Client: The target is a restriction endonuclease domain-containing protein from Cyanophyceae, and the binder is a nanobody. Residues are numbered sequentially along each chain as shown.
Target sequence: MVLWPLKNCPEYWFKVLQTFGLEYPNYKMLAQAKSGNRYIVWYPDSLGIDVGQEVLIDFNDDSWRTIDNPRNGKKSDIAKVSKVN
Starting nanobody, the first reference: QVQLQESGGGLVQAGGSLTLSCAVSGLTFSTYAMGWFRQAPGKEREFVAAIGRSGRRTYYTDSVKGRFTISRDNAKNTVFLQMNSLKPEDTAVYYCAAEEFGGPESIDNEEDYDYWGQGTQVTVSS

Modelled complex:
């Protein structure tokens, strides 16, 4: 019997509150979860996101993994996250 | 209204065991990492243990590794701390805390936790 591991990459919607463009080597955005909590997210690849849109962020267990822009299909890994209180 | 309510504290002899529980309401439990912190009299509050959203990853401060076990039941919105081989230096008020999307970079930093319980006293006598 082959047991398949459970997928641990759940996705959540985040609202883009602000973009800061490229601050080498990463782009930076301010994103808001449905809870109202805000996070600064650094990512290496251009996403073409606009303030006010939503993006999908997935997680590998507890780790922030990727950002997906559903408007244009662009994706990026996440390099760093900091919570903004 | 978010509430975190600890229970299970008390007085125990050295070498004994206690199980702490923390019942959580008013939030989407599955998006929160859960942590236990403790504060002994005259000391700063310190990280004890944490568990990721799914329960698959656990984190412990060195002084409790092998003696304490953190677990969670997402169906019951509850997190647990099983404390074995208790020592007088484990005497403290124990706090349950919740951190939305908490991960390894933030899980042991009390400043990143969104919600806190009121604490439960654990006293270990020699």
């Amino acid at each position: 019997m082959v047991l398949w591991p459970l997928k641990n990459c759940p996705e959540y919607w985040f609202k883009v509150l602000q973009t800061f463009g490229l601050e080498y080597p990463n782009y930076k955005m301010l994103a808001q979860a449905k809870s109202g909590n805000r996070y600064i997210v650094w990512y290496p690849d251009s996403l073409g996101i606009d303030v006010g849109q939503e993006v999908l962020i997935d997680f590998n267990d507890d780790s922030w993994r990727t950002i997906d822009n559903p408007r244009n299909g662009k994706k990026s890994d996440i390099a760093k996250v900091s919570k903004v209180n | 209204q978010v509430q975190l309510q600890e229970s299970g504290g008390g007085l125990v002899q050295a070498g004994g065991s206690l199980t702490l529980s923390c019942a959580v309401s008013g939030l989407t439990f599955s998006t929160y990492a859960m942590g236990w912190f403790r504060q002994a009299p005259g000391k700063e509050r310190e990280f004890v243990a944490a568990i990721g959203r799914s329960g698959r990853r656990t984190y412990y401060t060195d002084s409790v590794k092998g003696r304490f076990t953190i677990s969670r039941d997402n169906a019951k919105n509850t997190v647990f701390l099983q404390m074995n081989s208790l020592k007088p230096e484990d005497t403290a008020v124990y706090y349950c805390a919740a951190e939305e999307f908490g991960g390894p970079e933030s899980i042991d930093n009390e400043e990143d936790y969104d919600y806190w319980g009121q604490g439960t006293q654990v006293t270990v006598s020699s």
The structures and the effects discussed here are all computed, with each effect judged at the predicted interface; none is measured. Does the aspartate 108 to phenylalanine variant gain or lose affinity for the target compared with the reference?

Consultant: Neither; predicted affinity is conserved. Residue 108 is in CDR3, but Asp108 has no steady contact with the target, and neither does Phe108. The mutation swaps a charge for an aromatic ring where the target seems not to feel it. The reference stays as it is.

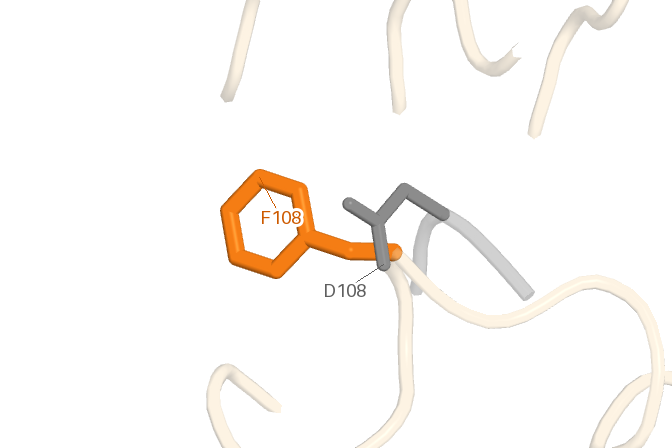
Close-up of aspartate 108 to phenylalanine, with the old side chain in gray and the new one in orange; target residues are shown in blue in these views, but none is close enough to be drawn here. Throughout, dashed lines are the polar contacts of just the one model drawn; the discussion ignores those that don't recur across predictions.

Client: My supervisor wants this one checked: is the variant with arginine 53 to serine and arginine 56 to glutamine a better binder than the reference?

Consultant: Yes, it's the better binder by prediction, and it becomes the reference. The contacts don't explain why. In CDR2, the binder's Arg53 packs against the target's Phe59 and hydrogen-bonds to Asp61 and Asp62, while Arg56 hydrogen-bonds to Asn8 and forms a salt bridge with Asp61. Ser53 and Gln56 keep only slight contacts. Elsewhere, the binder's Arg57 gains packing on Asp62, and its Glu100 loses a hydrogen bond to Tyr39. The two mutations came together, so neither can be credited alone.

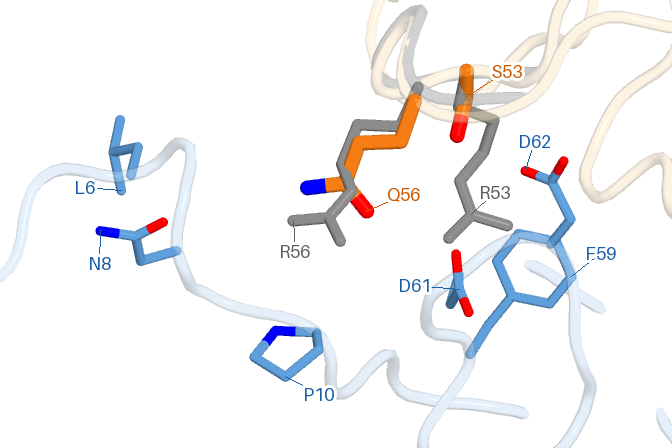
Close-up of arginine 53 to serine and arginine 56 to glutamine, with target residues Phe59, Asp61 and Asp62 among those drawn.

Client: Quick question: does combining tyrosine 59 to alanine, phenylalanine 101 to asparagine and glycine 102 to leucine make the nanobody bind the target better?

Consultant: No, it is predicted to bind far worse, and the model no longer settles on a way of docking. In the reference, the CDR3 residue Phe101 packs among the target's Tyr12, Phe14, Tyr39, Phe59 and Trp64. Tyr59, in CDR2, hydrogen-bonds to Asp62, and Gly102 only grazes the target. Polar Asn101 probably suits that aromatic cluster poorly, but three mutations together can't show which does the harm.

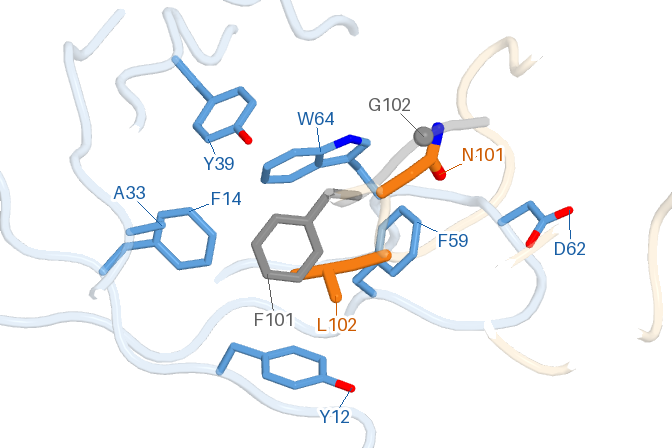
Close-up of phenylalanine 101 to asparagine and glycine 102 to leucine, with the variant laid onto the earlier design's pose and target residues including Tyr12, Phe14, Tyr39 and Trp64.

Client: Does phenylalanine 101 to glutamine, by itself, reduce binding to the target?

Consultant: Yes, the predicted reduction is large, and again no reliable docking emerges. Here the cause is isolated: only Phe101 has changed. Glutamine is polar and has no ring, so it likely can't replace phenylalanine among the target's Tyr12, Phe14, Tyr39, Phe59 and Trp64. The reference keeps Phe101.

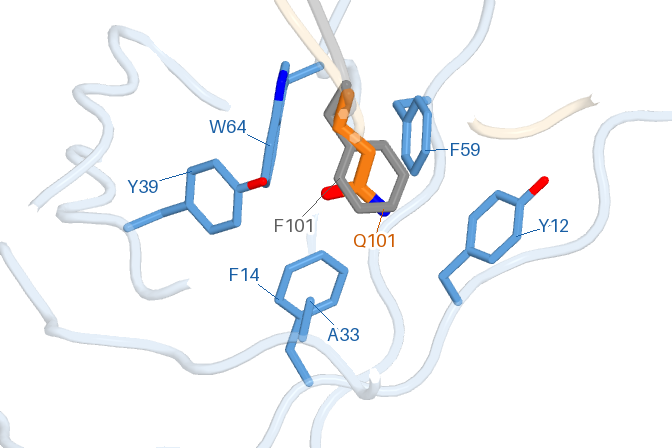
Close-up of phenylalanine 101 to glutamine, with target residues Tyr12, Phe14, Ala33, Tyr39, Phe59 and Trp64.

Client: What about glycine 103 to proline: does that variant gain or lose affinity compared with the reference?

Consultant: It gains affinity, according to the prediction, and is carried forward. Gly103, in CDR3, has only a slight contact with the target's Asp62. Pro103 packs on Tyr39, Trp64 and Val81, probably because its nonpolar ring offers a surface that glycine lacks. CDR2 shifts too: the binder's Ser53 and Ser54 gain hydrogen bonds to Asp62, while Arg57 loses its salt bridge with Asp61 and Tyr59 its hydrogen bond to Asp62.

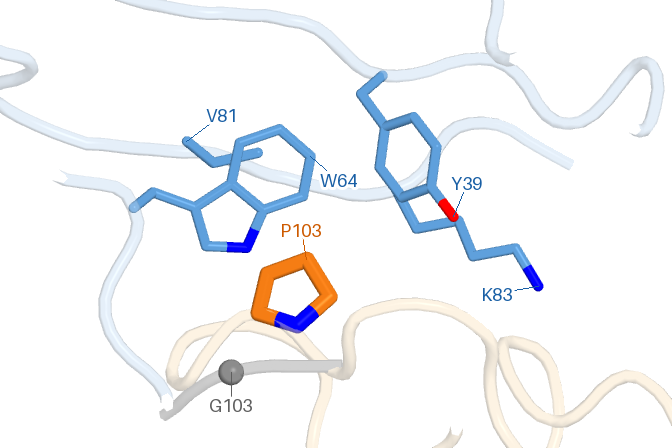
Close-up of glycine 103 to proline, with the old binder laid onto the new pose and target residues Tyr39, Trp64, Val81 and Lys83.

Client: I've been asked to check a triple: serine 54 to asparagine, glutamate 99 to asparagine and aspartate 112 to tyrosine. Is it a better binder than the reference?

Consultant: Yes, it's predicted to be better, and all three mutations enter the reference. In CDR2, Ser54 hydrogen-bonds to the target's Asp62; Asn54 instead hydrogen-bonds to Asn60 and Asp61 and packs on Asp61. In CDR3, Glu99 packs on Lys83, whereas Asn99 hydrogen-bonds to it. Asp112 gives way to Tyr112, which keeps the backbone hydrogen bond to Lys83 and packs on Lys83 and Asn85, but loses a hydrogen bond to Asn85. The larger tyrosine may cover more of that edge, though the gain can't be divided among the three.

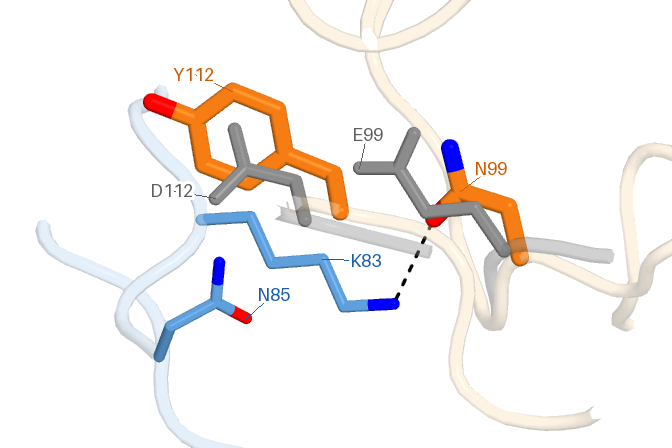
Close-up of aspartate 112 to tyrosine and glutamate 99 to asparagine, with target residues Lys83 and Asn85.

Client: Quick question on threonine 31 to valine, serine 53 to glutamate and phenylalanine 101 to leucine: does the binder bind better with all three?

Consultant: No, binding is predicted to be far worse, with no dependable docking. The reference has Thr31, in CDR1, packing on the target's Tyr12; Ser53 bonding to and packing on Asp61; and Phe101 filling the aromatic cluster, with a backbone hydrogen bond to Trp64. Glu53 would bring negative charge towards Asp61, which is a plausible problem. Leucine at 101 is nonpolar but not aromatic, and its share of the loss is unknown.

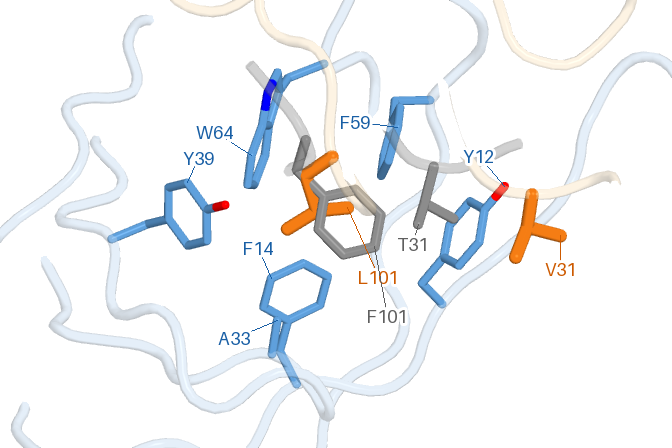
Close-up of phenylalanine 101 to leucine and threonine 31 to valine, with target residues Tyr12, Phe14, Ala33, Tyr39, Phe59 and Trp64.

Client: Does changing asparagine 99 to tyrosine, glycine 102 to histidine and proline 104 to lysine reduce binding?

Consultant: Yes, the model has it reduced, though the docking survives. All three sit in CDR3. Tyr99 packs on the target's Lys83 where Asn99 hydrogen-bonds to it. His102 touches more residues than Gly102 does, but only lightly, and Lys104 still packs on Asp62 as Pro104 does. The binder's Glu100 also loses its backbone hydrogen bond to Lys83. The lost hydrogen bonds to Lys83 may matter, but the mutations aren't separated.

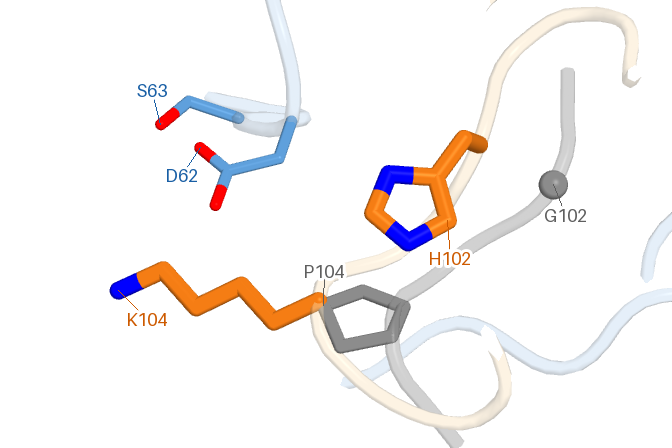
Close-up of glycine 102 to histidine and proline 104 to lysine, with target residues Asp62 and Ser63.

Client: And proline 104 to leucine alone: does affinity go up or down against the reference?

Consultant: Down, by prediction. Pro104 packs on the target's Asp62, and Leu104 keeps only a slight contact there. Both side chains are nonpolar, so the loss probably reflects the weaker packing rather than a change in polarity. Pro104 stays in the reference.

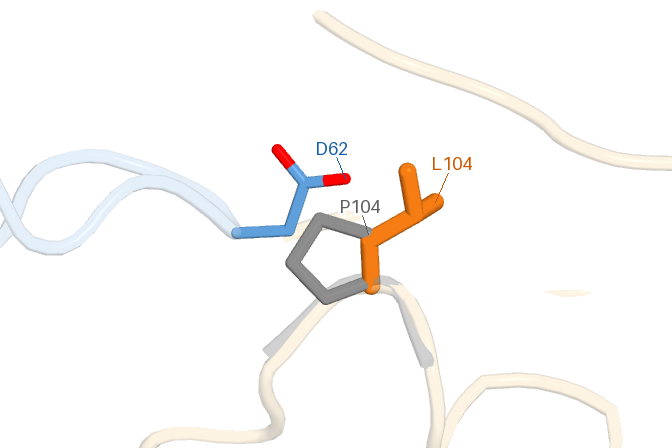
Close-up of proline 104 to leucine, with target residue Asp62.

Client: Next for my supervisor is asparagine 54 to glutamate, asparagine 99 to serine and phenylalanine 101 to glutamine. Is that variant better than the reference?

Consultant: No, it's predicted to be a much poorer binder, without a trustworthy pose. The reference's Asn54 contacts the target's Asn60 and Asp61, Asn99 hydrogen-bonds to Lys83, and Phe101 packs in the aromatic cluster. Gln101 alone gave a similarly large loss in an earlier reference, so it is likely enough to account for this one. What Glu54 and Ser99 do can't be read from this result.

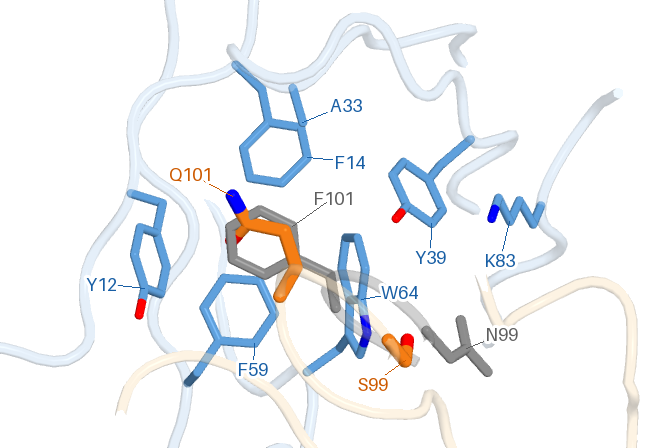
Close-up of phenylalanine 101 to glutamine and asparagine 99 to serine, with target residues including Tyr12, Phe14, Trp64 and Lys83.

Client: Do glutamine 56 to glutamate, arginine 57 to glycine and phenylalanine 101 to arginine, taken together, improve binding?

Consultant: No, they are expected to make it far worse, and the docking becomes uncertain. In CDR2, the reference's Gln56 and Arg57 both make backbone hydrogen bonds to the target's Asp61, and Arg57 also packs on Asp62. Arg101 puts a charge where Phe101 met mostly aromatic residues, a likely mismatch. The two CDR2 mutations may contribute as well.

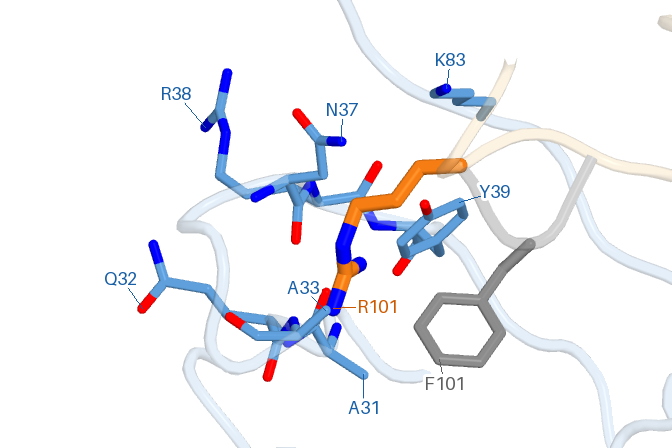
Close-up of phenylalanine 101 to arginine, with the variant laid onto the earlier design's pose and target residues including Ala33, Asn37, Tyr39 and Lys83.

Client: Does the pair phenylalanine 101 to valine and glutamate 111 to phenylalanine reduce binding to the target?

Consultant: Yes, and by a large margin in the prediction, again with no settled pose. Glu111, in CDR3, only grazes the target's Asn85, so the reference has little to lose there. Val101 is nonpolar but smaller than phenylalanine and has no ring, so it probably fills the aromatic cluster poorly. Phe111 could still play a part.

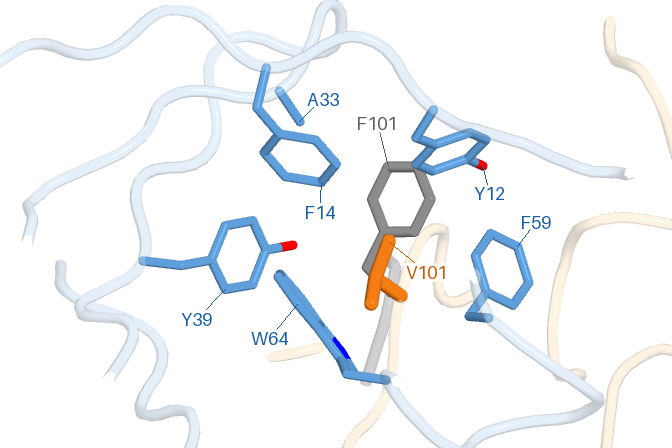
Close-up of phenylalanine 101 to valine, with target residues Tyr12, Phe14, Ala33, Tyr39, Phe59 and Trp64.

Client: Glutamate 100 to tyrosine is a single mutation. Does it gain or lose affinity relative to the reference?

Consultant: It loses affinity, and the predicted drop is large; the model can't place the variant with confidence. Glu100, in CDR3, hydrogen-bonds through its side chain to the target's Ser35 and Asn37, and through its backbone to Tyr39 and Lys83. Tyrosine is bulkier and lacks the negative charge, so it probably can't stand in among these polar partners.

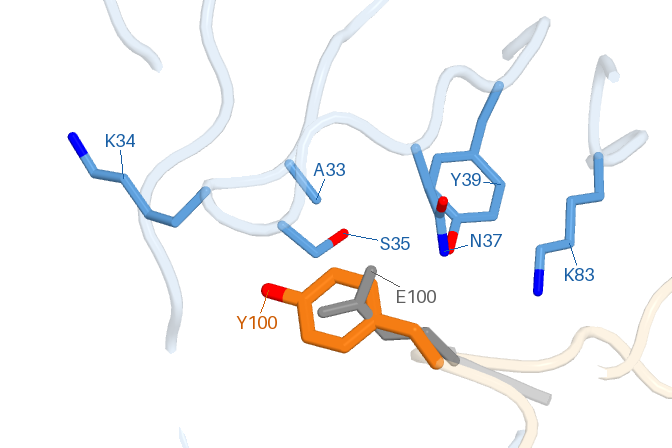
Close-up of glutamate 100 to tyrosine, with target residues including Ser35, Asn37, Tyr39 and Lys83.

Client: I also have to report on glycine 52 to serine with proline 103 to glycine. Is this a better binder than the reference?

Consultant: No, it's a poorer one by prediction. In CDR2, Ser52 hydrogen-bonds to and packs on the target's Asp61, which Gly52 only grazes. In CDR3, Pro103 packs on Val81, while Gly103 has just a slight contact with Asp62. The binder's Ser53 and Arg57 also lose backbone hydrogen bonds to Asp61. Losing proline's nonpolar surface may outweigh the new serine contacts, which would agree with the earlier gain from Pro103, but the pair isn't separated.

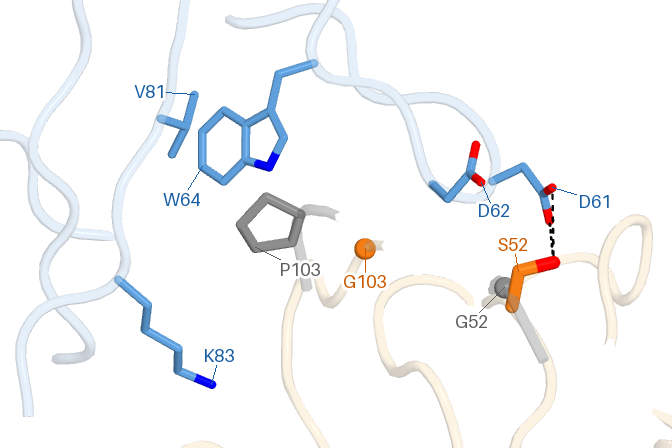
Close-up of proline 103 to glycine and glycine 52 to serine, with target residues Asp61, Asp62, Trp64, Val81 and Lys83.

Client: Quick question: is binding better with glutamate 100 to tyrosine, phenylalanine 101 to tryptophan and glycine 102 to asparagine?

Consultant: No, the forecast is far worse binding, with no firm docking. Tyr100 alone already caused a large loss against this same reference, so it probably suffices here, as Glu100's polar contacts are again at stake. That leaves Trp101 unjudged: it is aromatic like Phe101, but larger, and it hasn't been tried without Tyr100.

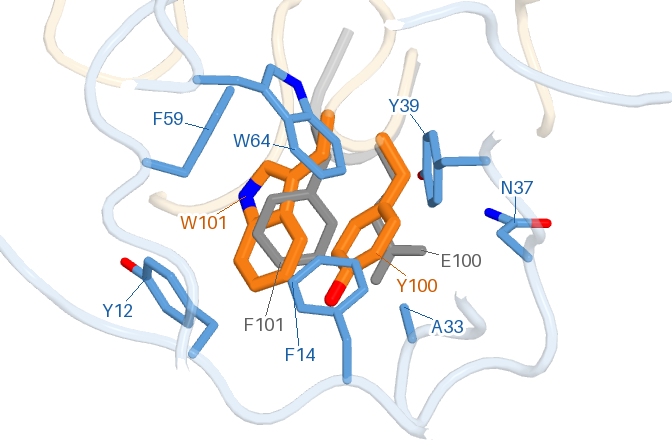
Close-up of phenylalanine 101 to tryptophan and glutamate 100 to tyrosine, with the variant laid onto the earlier design's pose and target residues including Tyr12, Phe14, Asn37 and Trp64.

Client: Does glycine 52 to histidine reduce binding?

Consultant: Yes, by a large amount in the prediction, even though the nanobody still docks. His52 packs on the target's Asp62, where Gly52 only grazes Asp61. Around it, the binder's Ser53 turns from Asp61 to Asp62, Arg57 loses its packing on Asp62, and Tyr59 its hydrogen bond there. Histidine's bulk may be what disturbs the loop, but the contacts alone don't explain so large a loss.

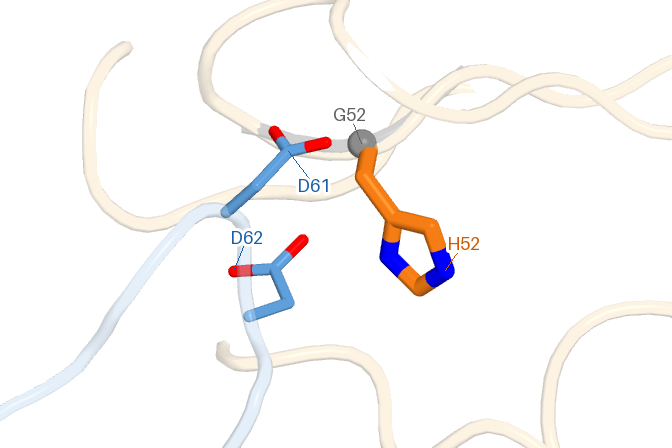
Close-up of glycine 52 to histidine, with target residues Asp61 and Asp62.

Client: Does serine 53 to glutamine gain or lose affinity compared with the reference?

Consultant: Neither; affinity is predicted to hold. Ser53 hydrogen-bonds to the target's Asp61 through both backbone and side chain and packs on it. Gln53 keeps only a backbone hydrogen bond to Asp61. Both side chains are polar and uncharged, and the prediction seems indifferent to which one is there. The reference keeps Ser53.

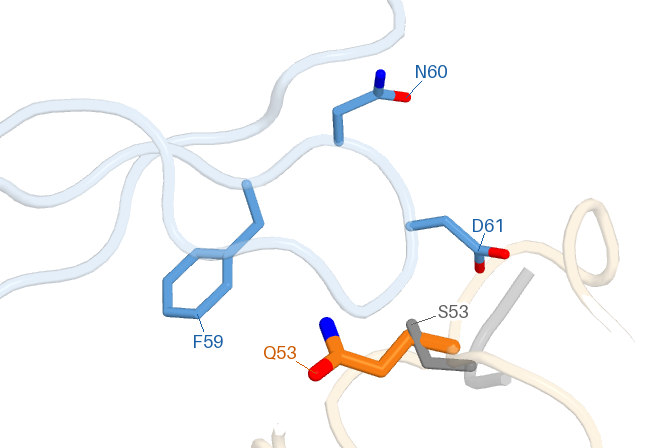
Close-up of serine 53 to glutamine, with target residues Phe59, Asn60 and Asp61.

Client: Which design is the best overall, and what does this target want from a binder?

Consultant: The best is the reference that carries Ser53, Asn54, Gln56, Asn99, Pro103 and Tyr112, predicted to bind far better than the starting nanobody.
Final sequence: QVQLQESGGGLVQAGGSLTLSCAVSGLTFSTYAMGWFRQAPGKEREFVAAIGSNGQRTYYTDSVKGRFTISRDNAKNTVFLQMNSLKPEDTAVYYCAANEFGPPESIDNEEYYDYWGQGTQVTVSS

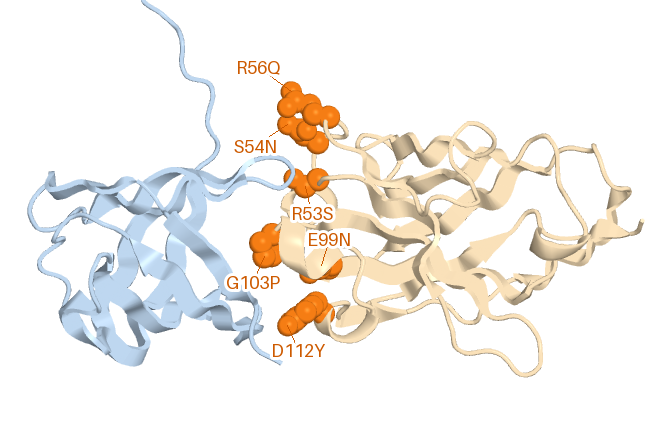
The whole final complex, with the target in pale blue, the binder in pale orange, and the side chains that differ from the start as orange spheres.

The predictions favor building around two CDR3 residues. Position 101 wants phenylalanine, set among the target's Tyr12, Phe14, Tyr39, Phe59 and Trp64. Glutamine fails there alone, and every variant with asparagine, leucine, arginine, valine or tryptophan also fares far worse, though always alongside other mutations. Position 100 wants glutamate, facing Ser35 and Asn37; tyrosine is to be avoided.

Next to them, compact nonpolar residues are favored: proline at 103, near Val81, and proline at 104, against Asp62, where leucine is worse. At the edge, Asn99 and Tyr112 meet Lys83, and Tyr112 also meets Asn85. They arrived together with Asn54, so their separate worth is unknown.

In CDR2, which lies along Asp61 and Asp62, position 52 is best left as glycine, since histidine costs a great deal. Position 53 accepts serine or glutamine equally. Arginines at 53 and 56 look dispensable despite the acidic neighbors, though they were only replaced as a pair. Glutamate at 53, 54 or 56 appears only in variants that fail, each with a changed Phe101, so caution about added negative charge there is reasonable but unproven. Position 108 touches nothing, and changing it is predicted to gain nothing.